# Side-chain edits in a minibinder against a Streptomyces immunity protein

The target was the Immunity protein 35 domain-containing protein from Streptomyces.

Target sequence: MTDREAAVRAVEEQLEREYREWRAAGVDAVRTMVVDVEPHELVWIVSCQSEEYVRTGDTAFLLVGGGPYLVDRVDGGLHRIGAVSAVTGAWEDDYRSRIRGLPVRTAVDELHDALRAVAAARGRLHAVRALRRKLPVLSPAEALAYVSGLTAGAVPPHLLEVATGELVEPLDPVCAVKTVRPGSSGRAR

Starting binder sequence: MNNSEWFQVNKDGKNKAEKFYEDKEIGSKVLIKVEDKDKILKVTIEITKKSGEVEIFIQEFPVK

A model of the two together, with the target as the first chain:
Amino acid sequence: MTDREAAVRAVEEQLEREYREWRAAGVDAVRTMVVDVEPHELVWIVSCQSEEYVRTGDTAFLLVGGGPYLVDRVDGGLHRIGAVSAVTGAWEDDYRSRIRGLPVRTAVDELHDALRAVAAARGRLHAVRALRRKLPVLSPAEALAYVSGLTAGAVPPHLLEVATGELVEPLDPVCAVKTVRPGSSGRAR
Amino acid sequence: MNNSEWFQVNKDGKNKAEKFYEDKEIGSKVLIKVEDKDKILKVTIEITKKSGEVEIFIQEFPVK
């Protein structure tokens, strides 16, 4: 478990490292500091800002476009997102699936629930019709194979790819979570 | 979209800045706009999806 104070220390250490690296490279970087910590189910959300802006309120020193750091509550891994991901929340599913390896519910899962409900209430052919209305790219034979697979075991992978491509928007790279420092794999010791 | 993506608000007396992102494979566009009006600095994040759908997010900061 990584507590709030440990998360702040991890971010402060990273901010100091970044400042020193930029200064050493000849960049006239402004110092940044932690200004907010928000708890989340999976992470601490740690927001940062220019020290000069915090001290003076002078918007000439305000930094924009960057987003918060994310500190994993379990392994202490340090990650970052941009402002776009932060305001939209797109980082959450990316973090859950890619960083934590947790299941993420998609529009395909919602479709499957709806199709199972129609099949149970009105029969398989009604579910096939419902599927074809939602995914008209599927032929009648493909839709029947889809529904039959869904109720009997598994949807054929090719057809699942079609549904995913039609219903699930890919993550915009601008919203992706970036790992800064991976978490401790030895936590259990 | 990492640490080098931070930018300081323009100080030429207008407190204006714009930053634009585009992903041609996904077809999305993002505009981050900073404007100064009536002692409020307004940061607007405008996202245009491939479909043409637009989402807008606004943050405001008081100007000293």

All structures and binding outcomes described here were computed, not measured by experiment.

## The binder's strands and N-terminus

The first variant carried F61R in the binder's fourth strand, where phenylalanine had rested against target L62. It was predicted to bind worse than the parent, meaning the best design so far, here the starting sequence. No reliable pose emerged, although a charged side chain would plausibly suit this nonpolar surface poorly. The edit was dropped.

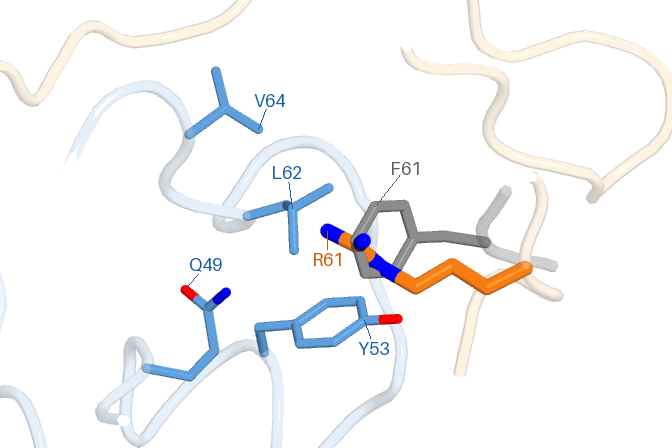
F61R overlaid on the parent's pose, with the old side chain gray, the new one orange and target Q49, Y53, L62 and V64 blue. In every panel, a dashed line is a polar contact in that particular model; some don't hold up in repeat predictions, and the text doesn't count them.

M1F altered the binder's first residue, which had no consistent contact with the target. Predicted binding was essentially unchanged. Phenylalanine found no lasting partner either, suggesting that the terminus contributed little in this parent, and methionine stayed.

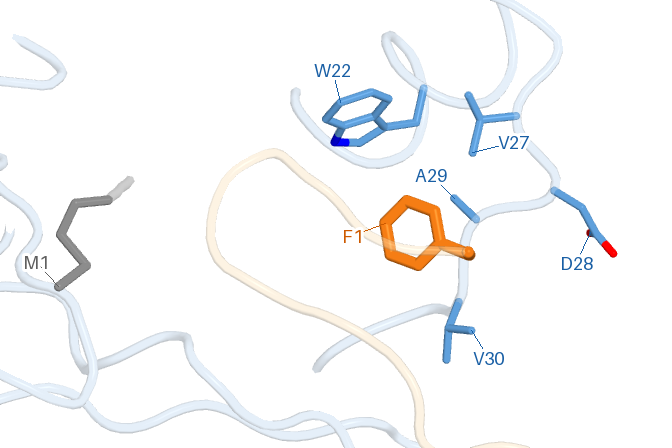
M1F near target W22, V27, D28, A29 and V30, with the parent overlaid on the variant's pose.

In the third strand, I47Y replaced an isoleucine that lay against target V84. This variant was predicted to bind better and became the parent. Tyrosine kept the V84 contact and added a hydrogen bond to target D172, so it probably suited a site where nonpolar surface adjoined a carboxylate. Among other adjustments, binder I32 met target G65, while binder I45 left target V87.

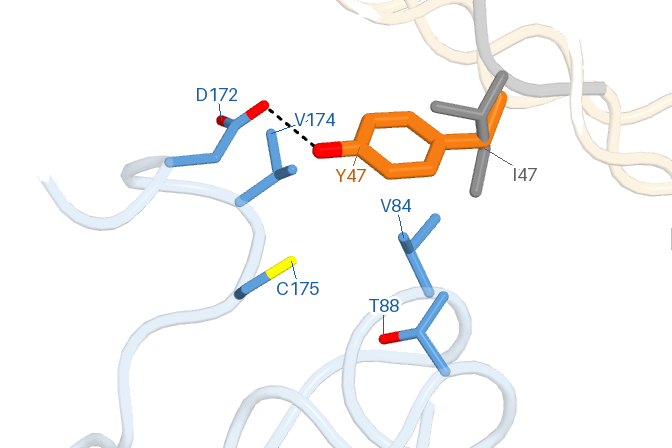
I47Y beside target V84, T88, D172, V174 and C175.

I32A shortened the second-strand residue that now covered target G65. The variant was predicted to bind worse and was set aside. Alanine made no persistent contact. Because glycine has no side chain to offer, the binder probably needed the length of isoleucine to reach the target backbone.

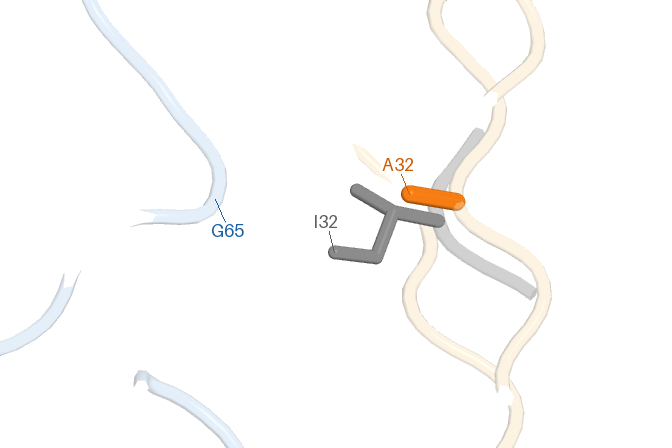
I32A opposite target G65.

## The binder's loops and third strand

The loop edit I26Y exchanged an isoleucine that touched target P173. The resulting design was predicted to bind better, and the edit was carried forward. Tyrosine lay along target L171, D172 and P173 and formed hydrogen bonds with E169 and the backbone of P170. A broad ring with a polar tip appeared to match this acidic, proline-containing loop more fully than an aliphatic side chain.

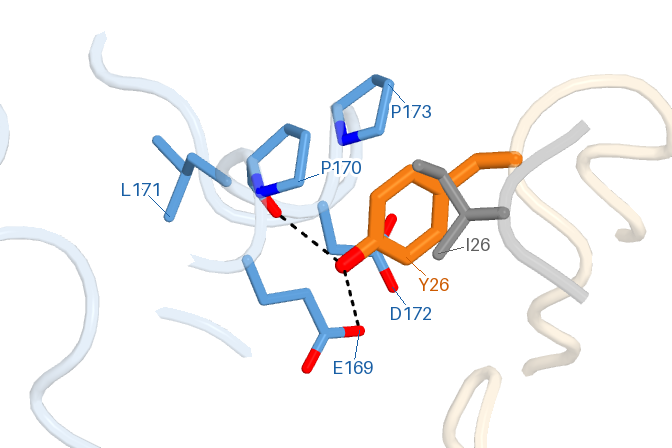
I26Y alongside target residues E169 to P173.

V43M lengthened a third-strand side chain in contact with target V64. It made no appreciable difference to predicted binding, and valine was retained. Methionine touched the same residue, so its extra reach apparently added nothing useful.

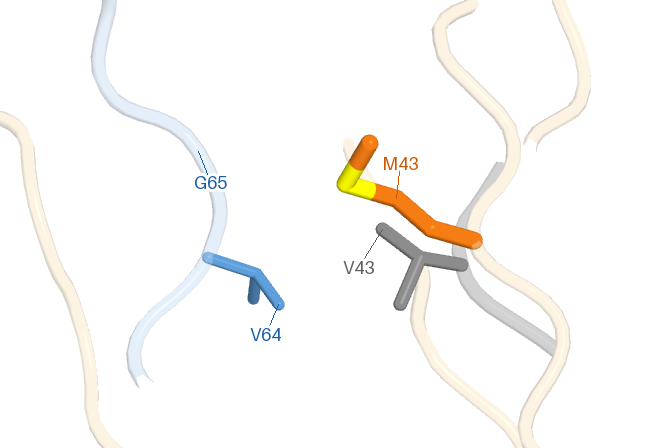
V43M near target V64 and G65.

Y47H replaced the binder tyrosine that by now touched target V84, D172 and V174 and was hydrogen-bonded to D172. The variant was predicted to bind about as well as the parent, which kept its tyrosine. Histidine preserved the V84 contact and the hydrogen bond, while binder S4 gained contacts with target G67 and I81. Together with I47Y, this suggested that the useful feature was a ring able to donate a hydrogen bond.

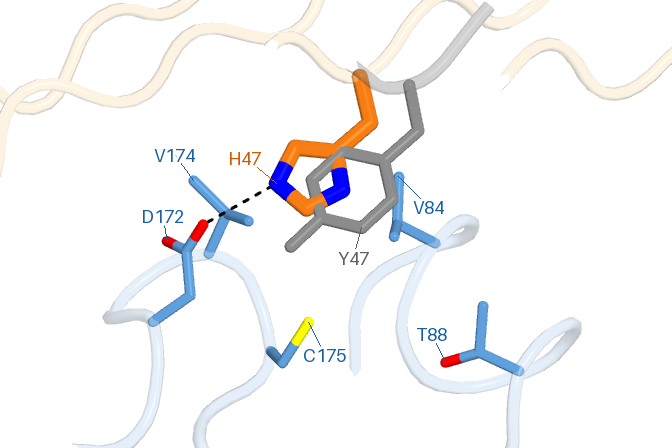
Y47H among target V84, T88, D172, V174 and C175.

In the binder's N-terminal loop, Q8F removed a glutamine that touched target F61 and L63 and formed a hydrogen bond with the backbone of target A60. Predicted to bind better, this variant became the parent. Phenylalanine gave up the hydrogen bond but settled against target V30, F61 and L63, a hydrophobic patch that probably rewarded burial of the ring. Elsewhere, binder M1 came to rest on target T32 and C48, and binder F7 on target G65.

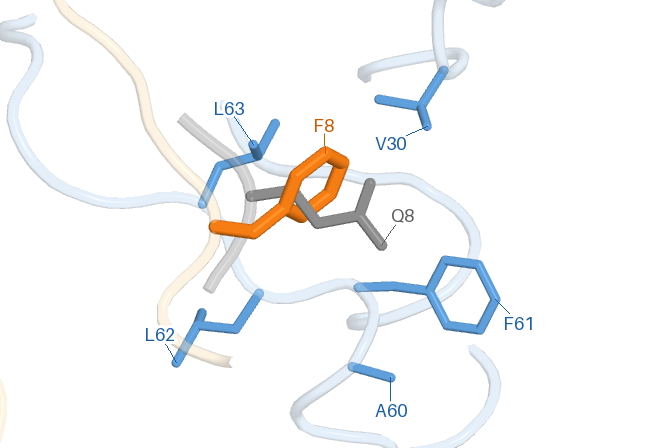
Q8F with target V30, A60, F61, L62 and L63.

## Around target L62 to G66

F61N changed the binder's fourth-strand phenylalanine, which in this parent covered target L62 and V64. The design was predicted to bind worse and was not kept. Asparagine held no stable contact, and the binder shifted, making some new contacts but losing the packing that M1 and F7 had recently gained. As with arginine, the likely problem was a polar group in place of a nonpolar ring.

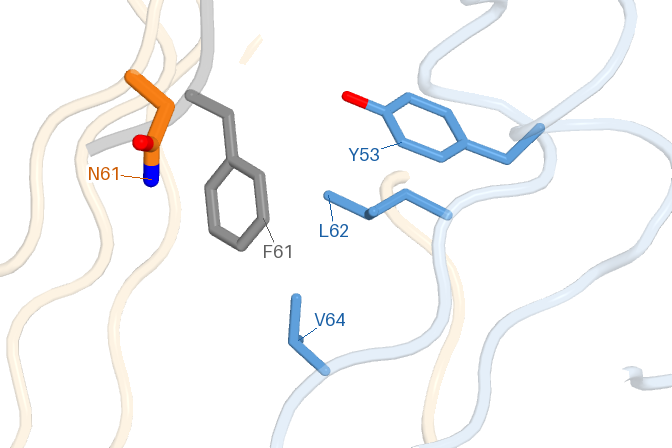
F61N near target Y53, L62 and V64.

Binder W6 spanned target L63, V64 and G66 before the edit W6T. The threonine variant was predicted to bind worse, so tryptophan remained. Only the L63 contact survived at this position, and the packing of binder M1 was again lost. Threonine was presumably too small to cover the stretch of loop that the indole ring had occupied.

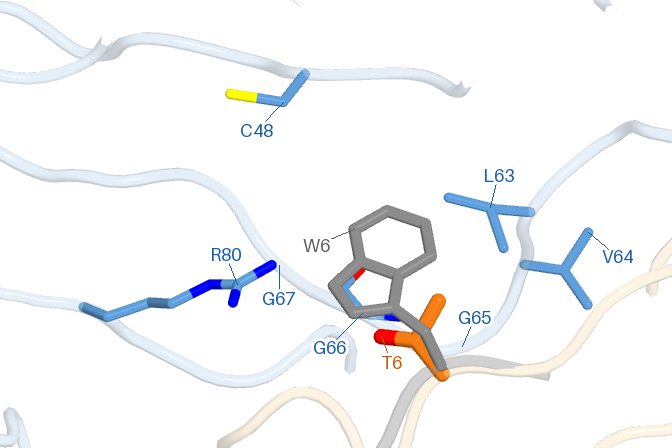
W6T beside target C48, L63 to G67 and R80.

## Around target V84 and V174

V30L enlarged a valine in the binder's second strand that sat against target V84. Although chemically conservative, the variant was predicted to bind far worse and was discarded. Leucine only grazed V84, and binder M1 and F7 lost contacts farther away. Its longer, differently branched side chain may have fitted poorly enough to disturb the seating of the binder.

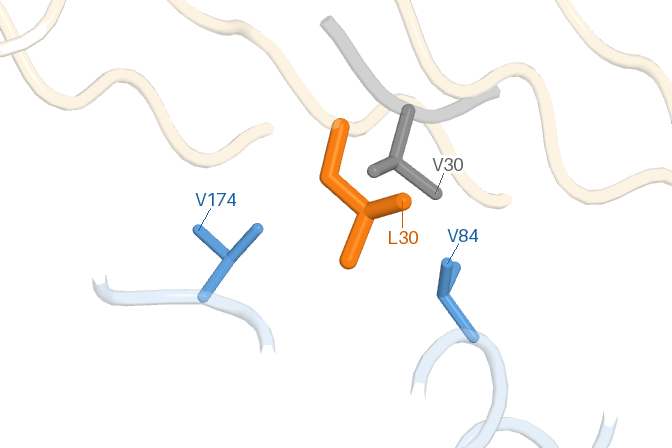
V30L facing target V84 and V174.

In the first strand, Y21E replaced a tyrosine that leaned on target V174. This design was also predicted to bind far worse, leaving the parent in place. Glutamate had no regular partner on the target. Loss of aromatic packing was a likely cause, perhaps compounded by added negative charge in the region of target D172.

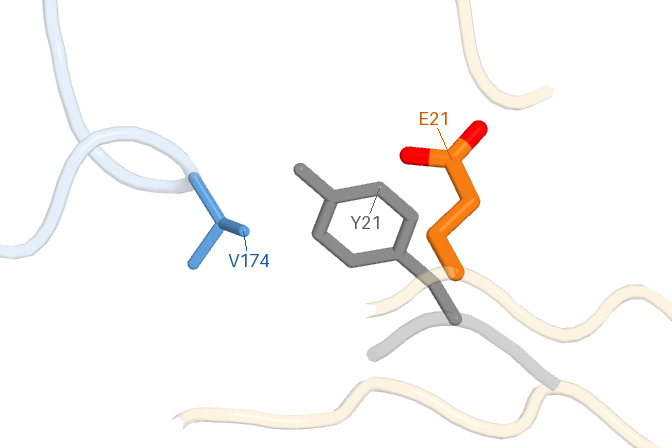
Y21E next to target V174.

## The target's glycine loop and the binder's N-terminus

I32R put arginine in place of the binder isoleucine lying over target G65. The variant was predicted to bind much worse and was not carried forward. Arginine still touched G65 and even formed a hydrogen bond with its backbone, but the pose moved, separating binder M1 from target T32 and C48 and binder V9 from target T59. Taken with I32A, the result suggested a need for a medium-sized nonpolar side chain.

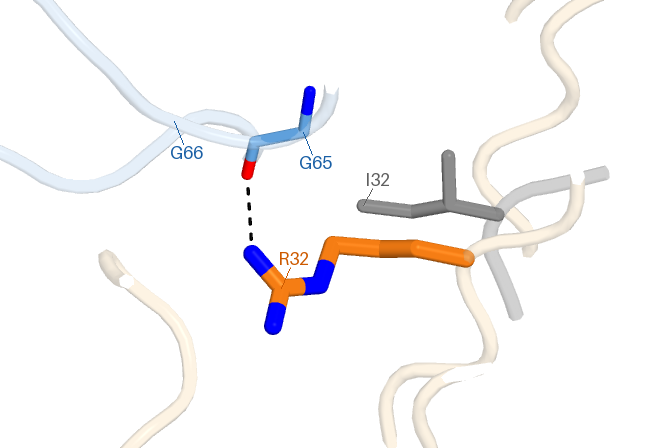
I32R beside target G65 and G66.

E5L changed a binder loop glutamate that only brushed target V64 to G67, G82 and K178. With leucine, the binder was predicted to bind worse, and glutamate was kept. Faint contacts remained with target V64 to G66 alone. A lost attraction to K178 was possible, but such marginal contacts did not clearly explain the result.

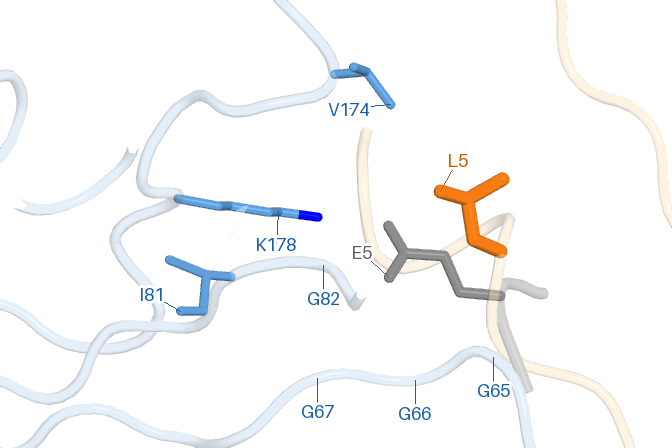
E5L near target G65 to G67, I81, G82, V174 and K178.

M1S replaced the binder methionine that now lay against target T32, C48 and Y69, with its backbone hydrogen-bonded to T32. The variant was predicted to bind worse, and the parent stood. Serine kept no dependable contact, probably because it lacked methionine's nonpolar reach. The neutral M1F edit had been made before the terminus engaged the target, so the value of this position seemed to depend on the rest of the design.

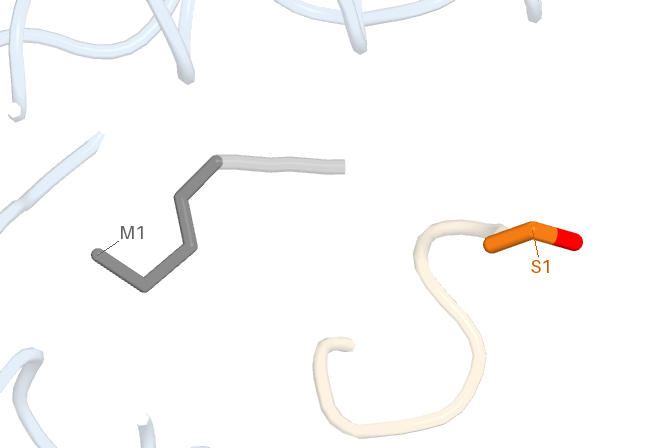
M1S with the parent overlaid on the variant's pose and no target residue near enough to be drawn.

## The interface as a whole

The best design carried Q8F/I26Y/I47Y. It was predicted to bind far better than the starting binder, and its interface was modelled with confidence.

Final binder sequence: MNNSEWFFVNKDGKNKAEKFYEDKEYGSKVLIKVEDKDKILKVTIEYTKKSGEVEIFIQEFPVK

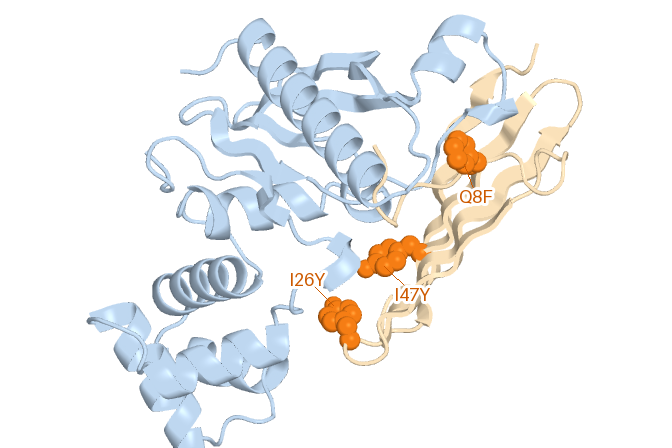
The final complex, with the target pale blue, the binder pale orange and the side chains changed by Q8F/I26Y/I47Y as orange spheres.

The predictions favored aromatic side chains at binder positions 6, 8 and 61 around target L62 to V64, where binder F7 and V9 also made backbone hydrogen bonds. Along target E169 to V174, they favored rings capable of hydrogen bonding, with tyrosine at binder position 26 and tyrosine or histidine at 47, as well as the packing of binder Y21. They also preferred the binder's V30 against target V84, its I32 over target G65, its E5 and, once engaged, its M1, while position 43 accepted valine or methionine. They argued against polar or charged replacements at binder positions 21 and 61, small residues at 1, 6 and 32, leucine at 5 and 30, and arginine at 32.